# A nanobody against a Mesorhizobium winged helix-turn-helix protein

The target is a winged helix-turn-helix domain-containing protein from an unclassified Mesorhizobium.

Target sequence: MNVSKVISSIRSKSQKERDTMRARANEALAKGSVEARQLLDALDQYEAEERQQRIDHASSLPRAQLVIEAFKGHPMTENERNVVQALLDNPGLTSTGLSDKLGWGGQIWHKNFGTLCKNRIGSLWPAPYAEERDADFYCGVLADLSADHRWTIKPEAAEGFAALGLRPAKTT

Starting nanobody, numbered sequentially along the chain: EVQLVESGGGLVQAGGSLRLFCAASGFTVSDYLMAWLRQAPGKRREWVALITTGGSTQYADSVKDRFTISRDNAKNTVSLQMNSLKPEDTAIYFCARYDSKTLPLWGQGTQVTVSS

Predicted complex (target, then binder):
């Protein structure tokens, strides 16, 4: 194995591919591979650099402005707009309640909201981590979830969406 | 050919004023969100002031009411008027252009040093 060539390819790989590279390197390290140590160190360095770039980006603008830029760079589909509008119009509903507002069943709303957040996460800020699921909580970038499973938009996200022309349908 | 060049930095006593300038070439400043950021030693780069394409401005709390961002479309420049300077304002100041589809364009920075 030419470890130098593998290391030089890290930046061109997807996250899934880098995860696979790490898993294989850990197995080889357990068998005494010196080259696996070099690859793991290079993966660690790449991930540290990526994390620093995301932190730098998250502090480079006010959060409301980050929302504006993220959704300008990746415009909402009609479905995504409806998903966001449902939350703006109906603070304090569950995912089931929001899904019902859209004419959907189940808890489909939060899956759609999570996907639209995930698709723009690189232009926003780091998602909260859900230790229970060992996964990022992408909805939590733009919305808060209460202990009784009720959703509200974060203030900075609401401000950003208002600047994009999405506002609550009525004032109370 | 697209670039930003900052100028106007220097050494100033606390309580003094400086005006920074950002000259843009290869694009029109009014077509983009423009910002000033700063990086103090050992700290991350952080935004200080911004001006939108529509001319709206925002400021970090630490500089509000002391700093003013403005845009001169005829000269294709963005400026930062810094008043009532404090030692905590010591940093390299960067001008940036934001584009929703690409990474920000940065200038090389200009050093501001505020002595007590």
């Amino acid at each position: 194995m030419n470890v130098s060539k593998v290391i030089s390819s890290i930046r061109s790989k997807s996250q899934k591919e880098r995860d696979t590279m790490r898993a294989r390197a850990n197995e080889a390290l357990a068998k005494g591979s010196v080259e696996a140590r070099q690859l793991l160190d290079a993966l660690d360095q790449y991930e540290a650099e990526e994390r620093q770039q995301r932190i730098d980006h998250a502090s480079s603008l006010p959060r409301a402005q980050l929302v504006i830029e993220a959704f300008k760079g990746h415009p909402m589909t009609e479905n995504e707009r409806n998903v966001v509008q449902a939350l703006l119009d109906n603070p304090g509903l569950t995912s089931t309640g929001l899904s019902d507002k859209l004419g959907w069943g189940g808890q489909i709303w939060h899956k759609n909201f999570g996907t639209l957040c995930k698709n723009r996460i690189g232009s926003l800020w780091p998602a909260p981590y859900a230790e229970e699921r060992d996964a990022d909580f992408y909805c939590g970038v733009l919305a808060d979830l209460s202990a009784d499973h009720r959703w509200t938009i974060k203030p900075e996200a609401a401000e950003g969406f208002a600047a994009l022309g999405l506002r609550p349908a009525k004032t109370t | 050919e697209v670039q930003l060049v900052e100028s106007g930095g220097g050494l100033v006593q606390a309580g003094g004023s400086l005006r920074l300038f950002c000259a843009a070439s290869g694009f029109t400043v009014s077509d983009y969100l423009m910002a000033w950021l700063r990086q103090a030693p050992g700290k991350r780069r952080e935004w200080v002031a911004l001006i939108t394409t529509g001319g709206s401005t925002q400021y970090a709390d630490s500089v509000k009411d002391r700093f003013t961002i403005s845009r001169d479309n005829a000269k294709n420049t963005v400026s930062l008027q810094m008043n009532s300077l404090k030692p905590e304002d010591t940093a390299i100041y960067f001008c940036a252009r934001y584009d929703s589809k690409t990474l920000p364009l940065w200038g090389q920075g200009t050093q501001v040093t505020v002595s007590s």

All structures and binding effects described here are inferred by computation, not observed in experiments.

## CDR2 and the target's Pro62

Round 1 introduces Leu50→Ile/Thr57→Ile in CDR2. The starting nanobody cannot be placed reliably on the target, so the old residues have no known contacts. The double mutant is predicted to bind better and becomes the parent, the design that subsequent mutations build on and are compared with. Ile50 lies against the target's Pro62 and Gln65, while Ile57 finds no lasting partner. A branched hydrocarbon plausibly suits the proline ring, but neither mutation can be credited alone.

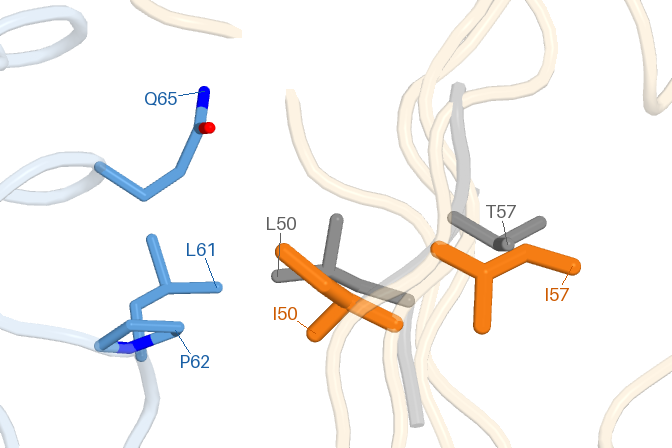
Leu50→Ile/Thr57→Ile near the target's Leu61, Pro62 and Gln65, with old side chains in gray, new ones in orange and target residues in blue. The close-ups each come from a single predicted structure, whose polar contacts are dashed; only those that persist from model to model count as bonds in the text.

## CDR3 and the surface from Ser60 to Lys72

Round 2 makes Tyr98→Arg in CDR3. The tyrosine hydrogen-bonds to the backbone of the target's Ser60 and rests on Ser60 and Leu61. Predicted binding is greatly improved, and this variant becomes the parent. Arg98 also hydrogen-bonds to Ser60 and touches Leu61, and it reaches the target's Glu69, forming a salt bridge. Its long, positively tipped side chain probably suits this mix of greasy and acidic surface, though the salt bridge need not explain the gain.

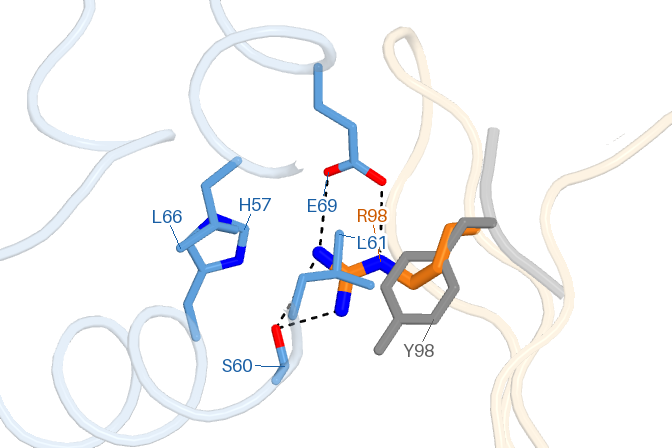
Tyr98→Arg beside the target's Ser60, Leu61 and Glu69.

Round 3 combines Asp99→Lys/Ser100→Gln. Asp99 only grazes the target's Glu69, while Ser100 sits against Glu69 and Lys72. The pair comes out far behind in the prediction and is discarded. No reliable binding geometry remains. Charge reversal near the target's Lys72 or added bulk could be responsible.

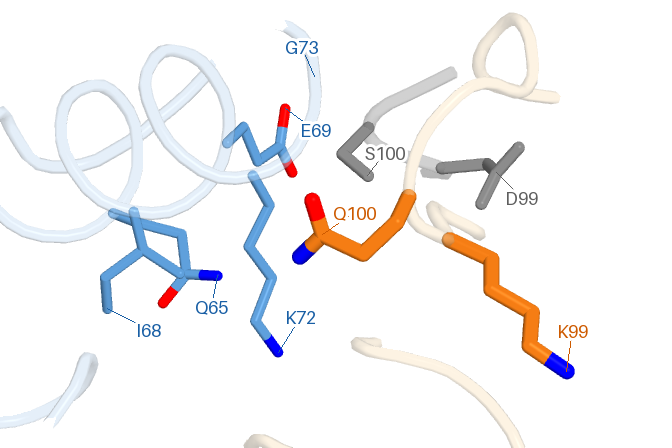
Asp99→Lys/Ser100→Gln near the target's Gln65, Glu69 and Lys72.

Round 4 tests Arg98→His, replacing the residue that links the target's Ser60, Leu61 and Glu69. Predicted binding is essentially unchanged, and the parent keeps arginine. His98 hydrogen-bonds to the Ser60 backbone and lies against Ser60 and Leu61, and the nanobody's Leu33 gains contact with Leu61. The salt bridge thus appears dispensable. Tyrosine makes the same direct contacts as histidine yet is predicted to bind far worse than arginine, a difference those contacts do not explain.

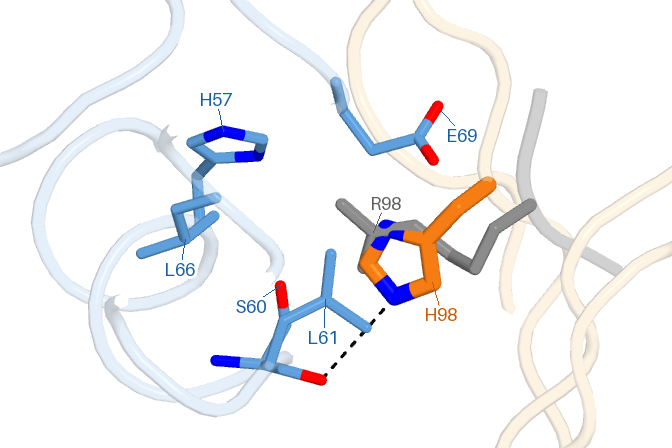
Arg98→His with the target's Ser60, Leu61 and Glu69.

In round 5 the mutations are Ile50→Leu/Ser100→Ile. Ile50 touches the target's Pro62 and Gln65, and Ser100 its Glu69 and Lys72. This variant is predicted to bind worse and is set aside. Leu50 keeps Pro62 but loses Gln65, whereas Ile100 retains both partners. The cost could come from poorer fit at 50, from placing a greasy group between charges at 100, or both.

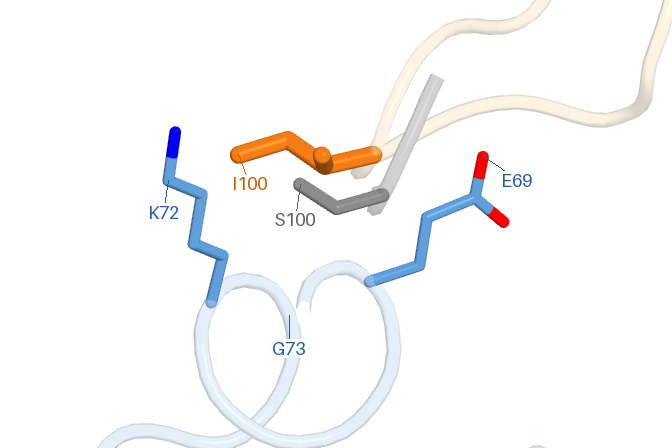
Ser100→Ile beside the target's Glu69, Lys72 and Gly73.

Round 6 pairs Thr52→Asp/Arg98→Leu. Thr52, in CDR2, just brushes the target's Gln65, while Arg98 engages Ser60, Leu61 and Glu69. Predicted affinity is much lower, so neither mutation is kept. The complex no longer takes a dependable shape. Leucine's side chain cannot hydrogen-bond to Ser60, which may matter, but the new negative charge at 52 could also contribute.

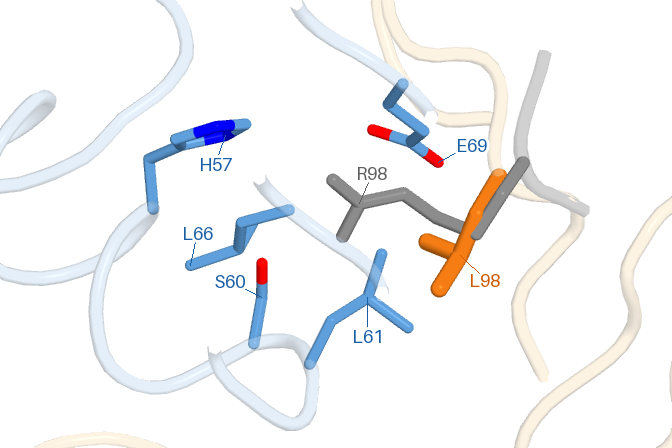
Arg98→Leu near the target's Ser60, Leu61 and Glu69, with the variant superimposed on the parent's pose.

Round 7 changes only Ser100→Asp, where serine meets the target's Glu69 and Lys72. The mutation is predicted to be harmful, and the parent stands. Asp100 touches Lys72 but not Glu69, and the nanobody's Arg98 also loses its packing against Glu69. Repulsion between the two carboxylates may outweigh any attraction to the lysine.

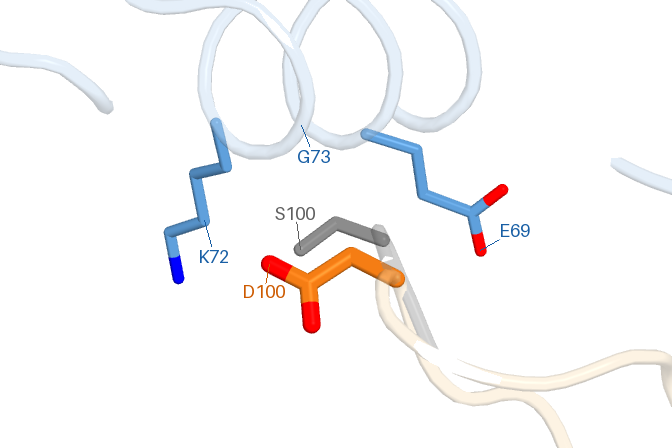
Ser100→Asp next to the target's Glu69 and Lys72.

Round 8 puts Ser100→Gln at the same spot against the target's Glu69 and Lys72. Predicted binding is reduced, and serine stays. Gln100 holds on to Lys72 only. Glutamine is neutral, so charge cannot be the whole story here, and serine's small size probably helps it fit. The loss is milder than in round 3, suggesting that Asp99→Lys adds harm of its own there.

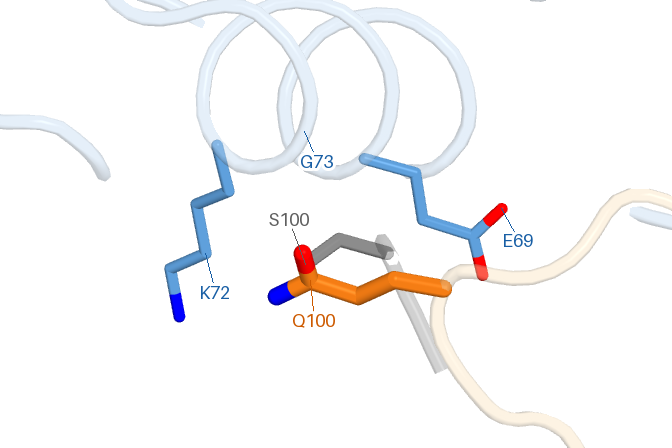
Ser100→Gln alongside the target's Glu69 and Lys72.

Round 9 brings together Ile50→Met/Ser100→Gly, altering the contacts with the target's Pro62 and Gln65 and with its Glu69 and Lys72. The variant is predicted to bind far worse and is dropped. It has no well-defined position on the target. Methionine is more flexible than isoleucine and glycine loosens the backbone, so either might unsettle the fit.

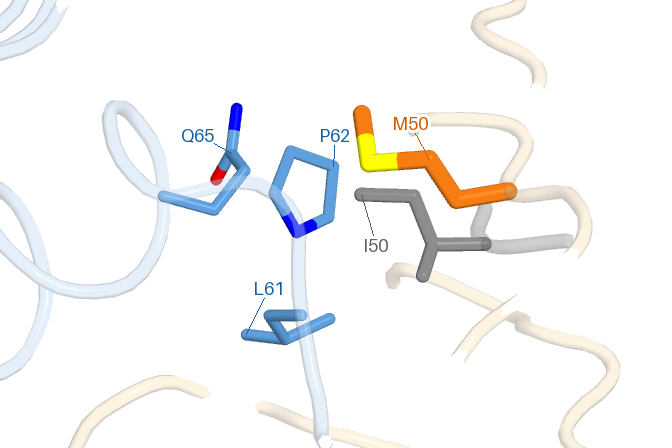
Ile50→Met near the target's Leu61, Pro62 and Gln65.

## Nanobody position 98 and the target's Leu61

Round 10 makes Arg98→Asn, at the position contacting the target's Ser60, Leu61 and Glu69. Asparagine comes out behind in the prediction and is not adopted. It makes only a glancing contact with Leu61. Polarity alone seems insufficient, probably because this side chain is too short to span the gap.

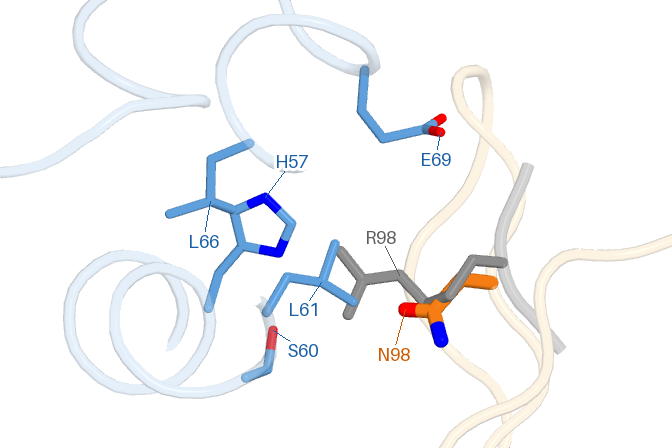
Arg98→Asn facing the target's Ser60, Leu61 and Glu69.

Round 11, Arg98→Gly, removes the side chain that hydrogen-bonds to the target's Ser60, covers Leu61 and pairs with Glu69. Predicted binding is sharply reduced, leaving the parent in place. No trustworthy pose emerges, which suggests that a side chain here helps anchor the nanobody, though added loop flexibility may also count.

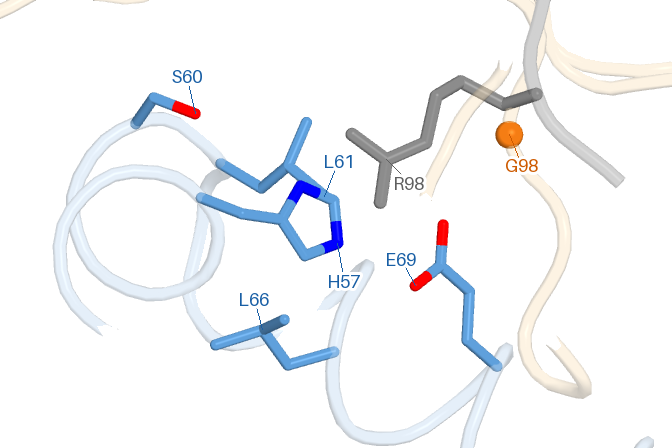
Arg98→Gly with the target's Ser60, Leu61 and Glu69.

Round 12 tries Arg98→Pro opposite the same three target residues. It is predicted to be very harmful and is not carried forward. Pro98 touches the target's Leu61, as does the nanobody's Leu33, but the bonds to Ser60 and Glu69 are gone, and the nanobody's Ser100 loses the target's Lys72. Packing on Leu61 is apparently not enough, and the rigid ring may distort CDR3.

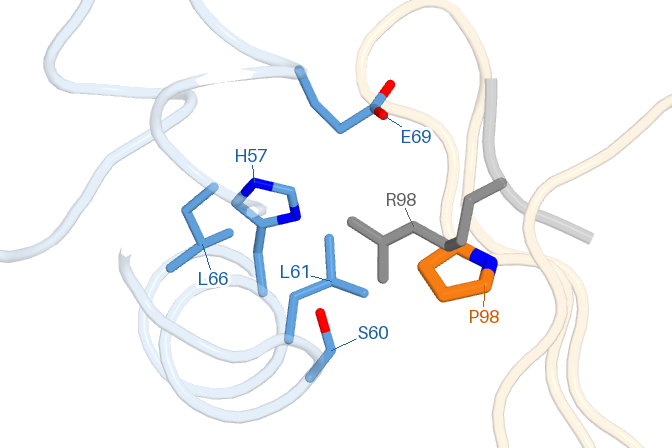
Arg98→Pro beside the target's Ser60, Leu61 and Glu69.

## CDR1, CDR2 and the target's Gln65

Round 13 introduces Leu33→Phe/Ile50→Ser. Leu33, in CDR1, rests on the target's Gln65, and Ile50 on Pro62 and Gln65. Predicted affinity is far lower, and both mutations are rejected. The nanobody can no longer be placed with confidence. Phenylalanine may crowd Gln65, and serine offers little hydrophobic cover for Pro62, but their effects cannot be separated.

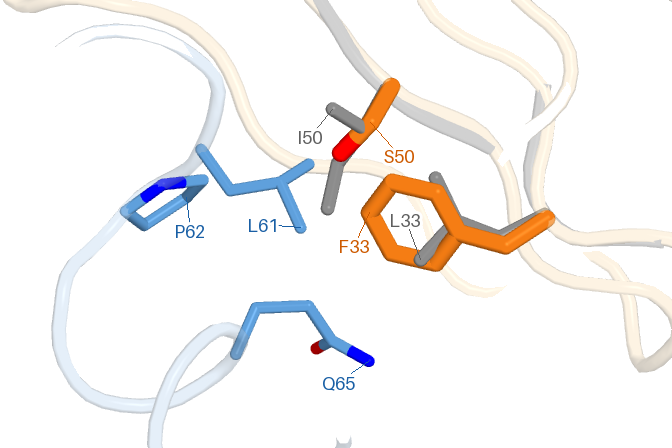
Leu33→Phe/Ile50→Ser near the target's Leu61, Pro62 and Gln65, with the variant overlaid on the parent's pose.

## CDR3 positions 99 to 103

Round 14 tests Asp99→Tyr/Ser100→Lys. Asp99 makes marginal contact with the target's Glu69, and Ser100 lies against Glu69 and Lys72. The pair is predicted to bind much worse, so the parent is retained. Again no clear pose forms. Lys100 might crowd or repel the target's Lys72, or Asp99 may help shape the loop.

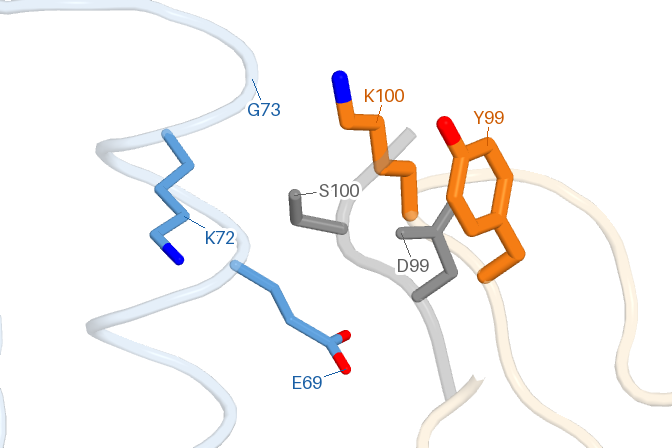
Asp99→Tyr/Ser100→Lys near the target's Glu69, Lys72 and Gly73.

Round 15 makes Leu103→Lys, at a residue with no persistent target contact. Predicted binding is improved, and the mutation is kept. Lys103 has no steady partner on the target either, so contacts do not explain the gain. An effect on loop shape or overall charge is possible.

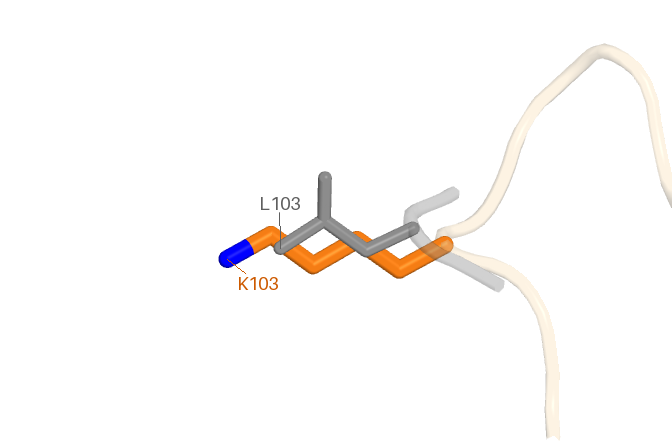
Leu103→Lys, with no target residue close enough to be drawn.

## The whole interface

The best design carries Leu50→Ile/Thr57→Ile/Tyr98→Arg/Leu103→Lys. It is predicted to bind far better than the starting nanobody, with moderate confidence in the modelled interface.

Final sequence: EVQLVESGGGLVQAGGSLRLFCAASGFTVSDYLMAWLRQAPGKRREWVAIITTGGSIQYADSVKDRFTISRDNAKNTVSLQMNSLKPEDTAIYFCARRDSKTKPLWGQGTQVTVSS

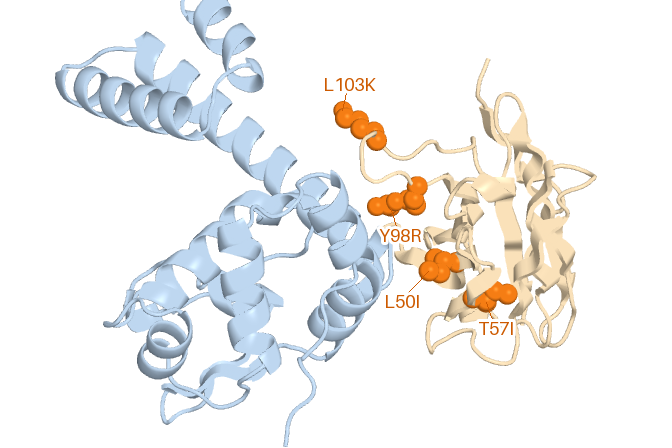
The final complex, with the target in pale blue, the nanobody in pale orange and the side chains that differ from the start as orange spheres.

The nanobody's framework supplies much of the modelled interface, although it is never mutated. Its Leu37 meets the target's Ser60, and its Arg44 lies along the target's Ile55 and Ser59. Its Arg45 and Trp47 make backbone hydrogen bonds with Ser59, and Trp47 also covers the target's Ser60, Leu61 and Pro62.

Among the loops, the predictions favor a side chain at nanobody position 98 that hydrogen-bonds to the target's Ser60 and packs on Leu61. Arginine and histidine serve about equally, while tyrosine, asparagine, glycine and proline are ones to avoid. At 100 they favor small, polar serine against the target's Glu69 and Lys72, over aspartate or glutamine. They also favor lysine over leucine at 103, away from the target.

Around the target's Pro62 and Gln65, the favored design has hydrophobic Ile50 and Leu33, with its Gln58 also touching Pro62. Nanobody positions 33, 50, 52, 57 and 99 change only in pairs, so their individual needs are uncertain. Still, every variant that replaces Leu33, Ile50, Thr52 or Asp99 is predicted to bind worse, which argues for leaving them in place.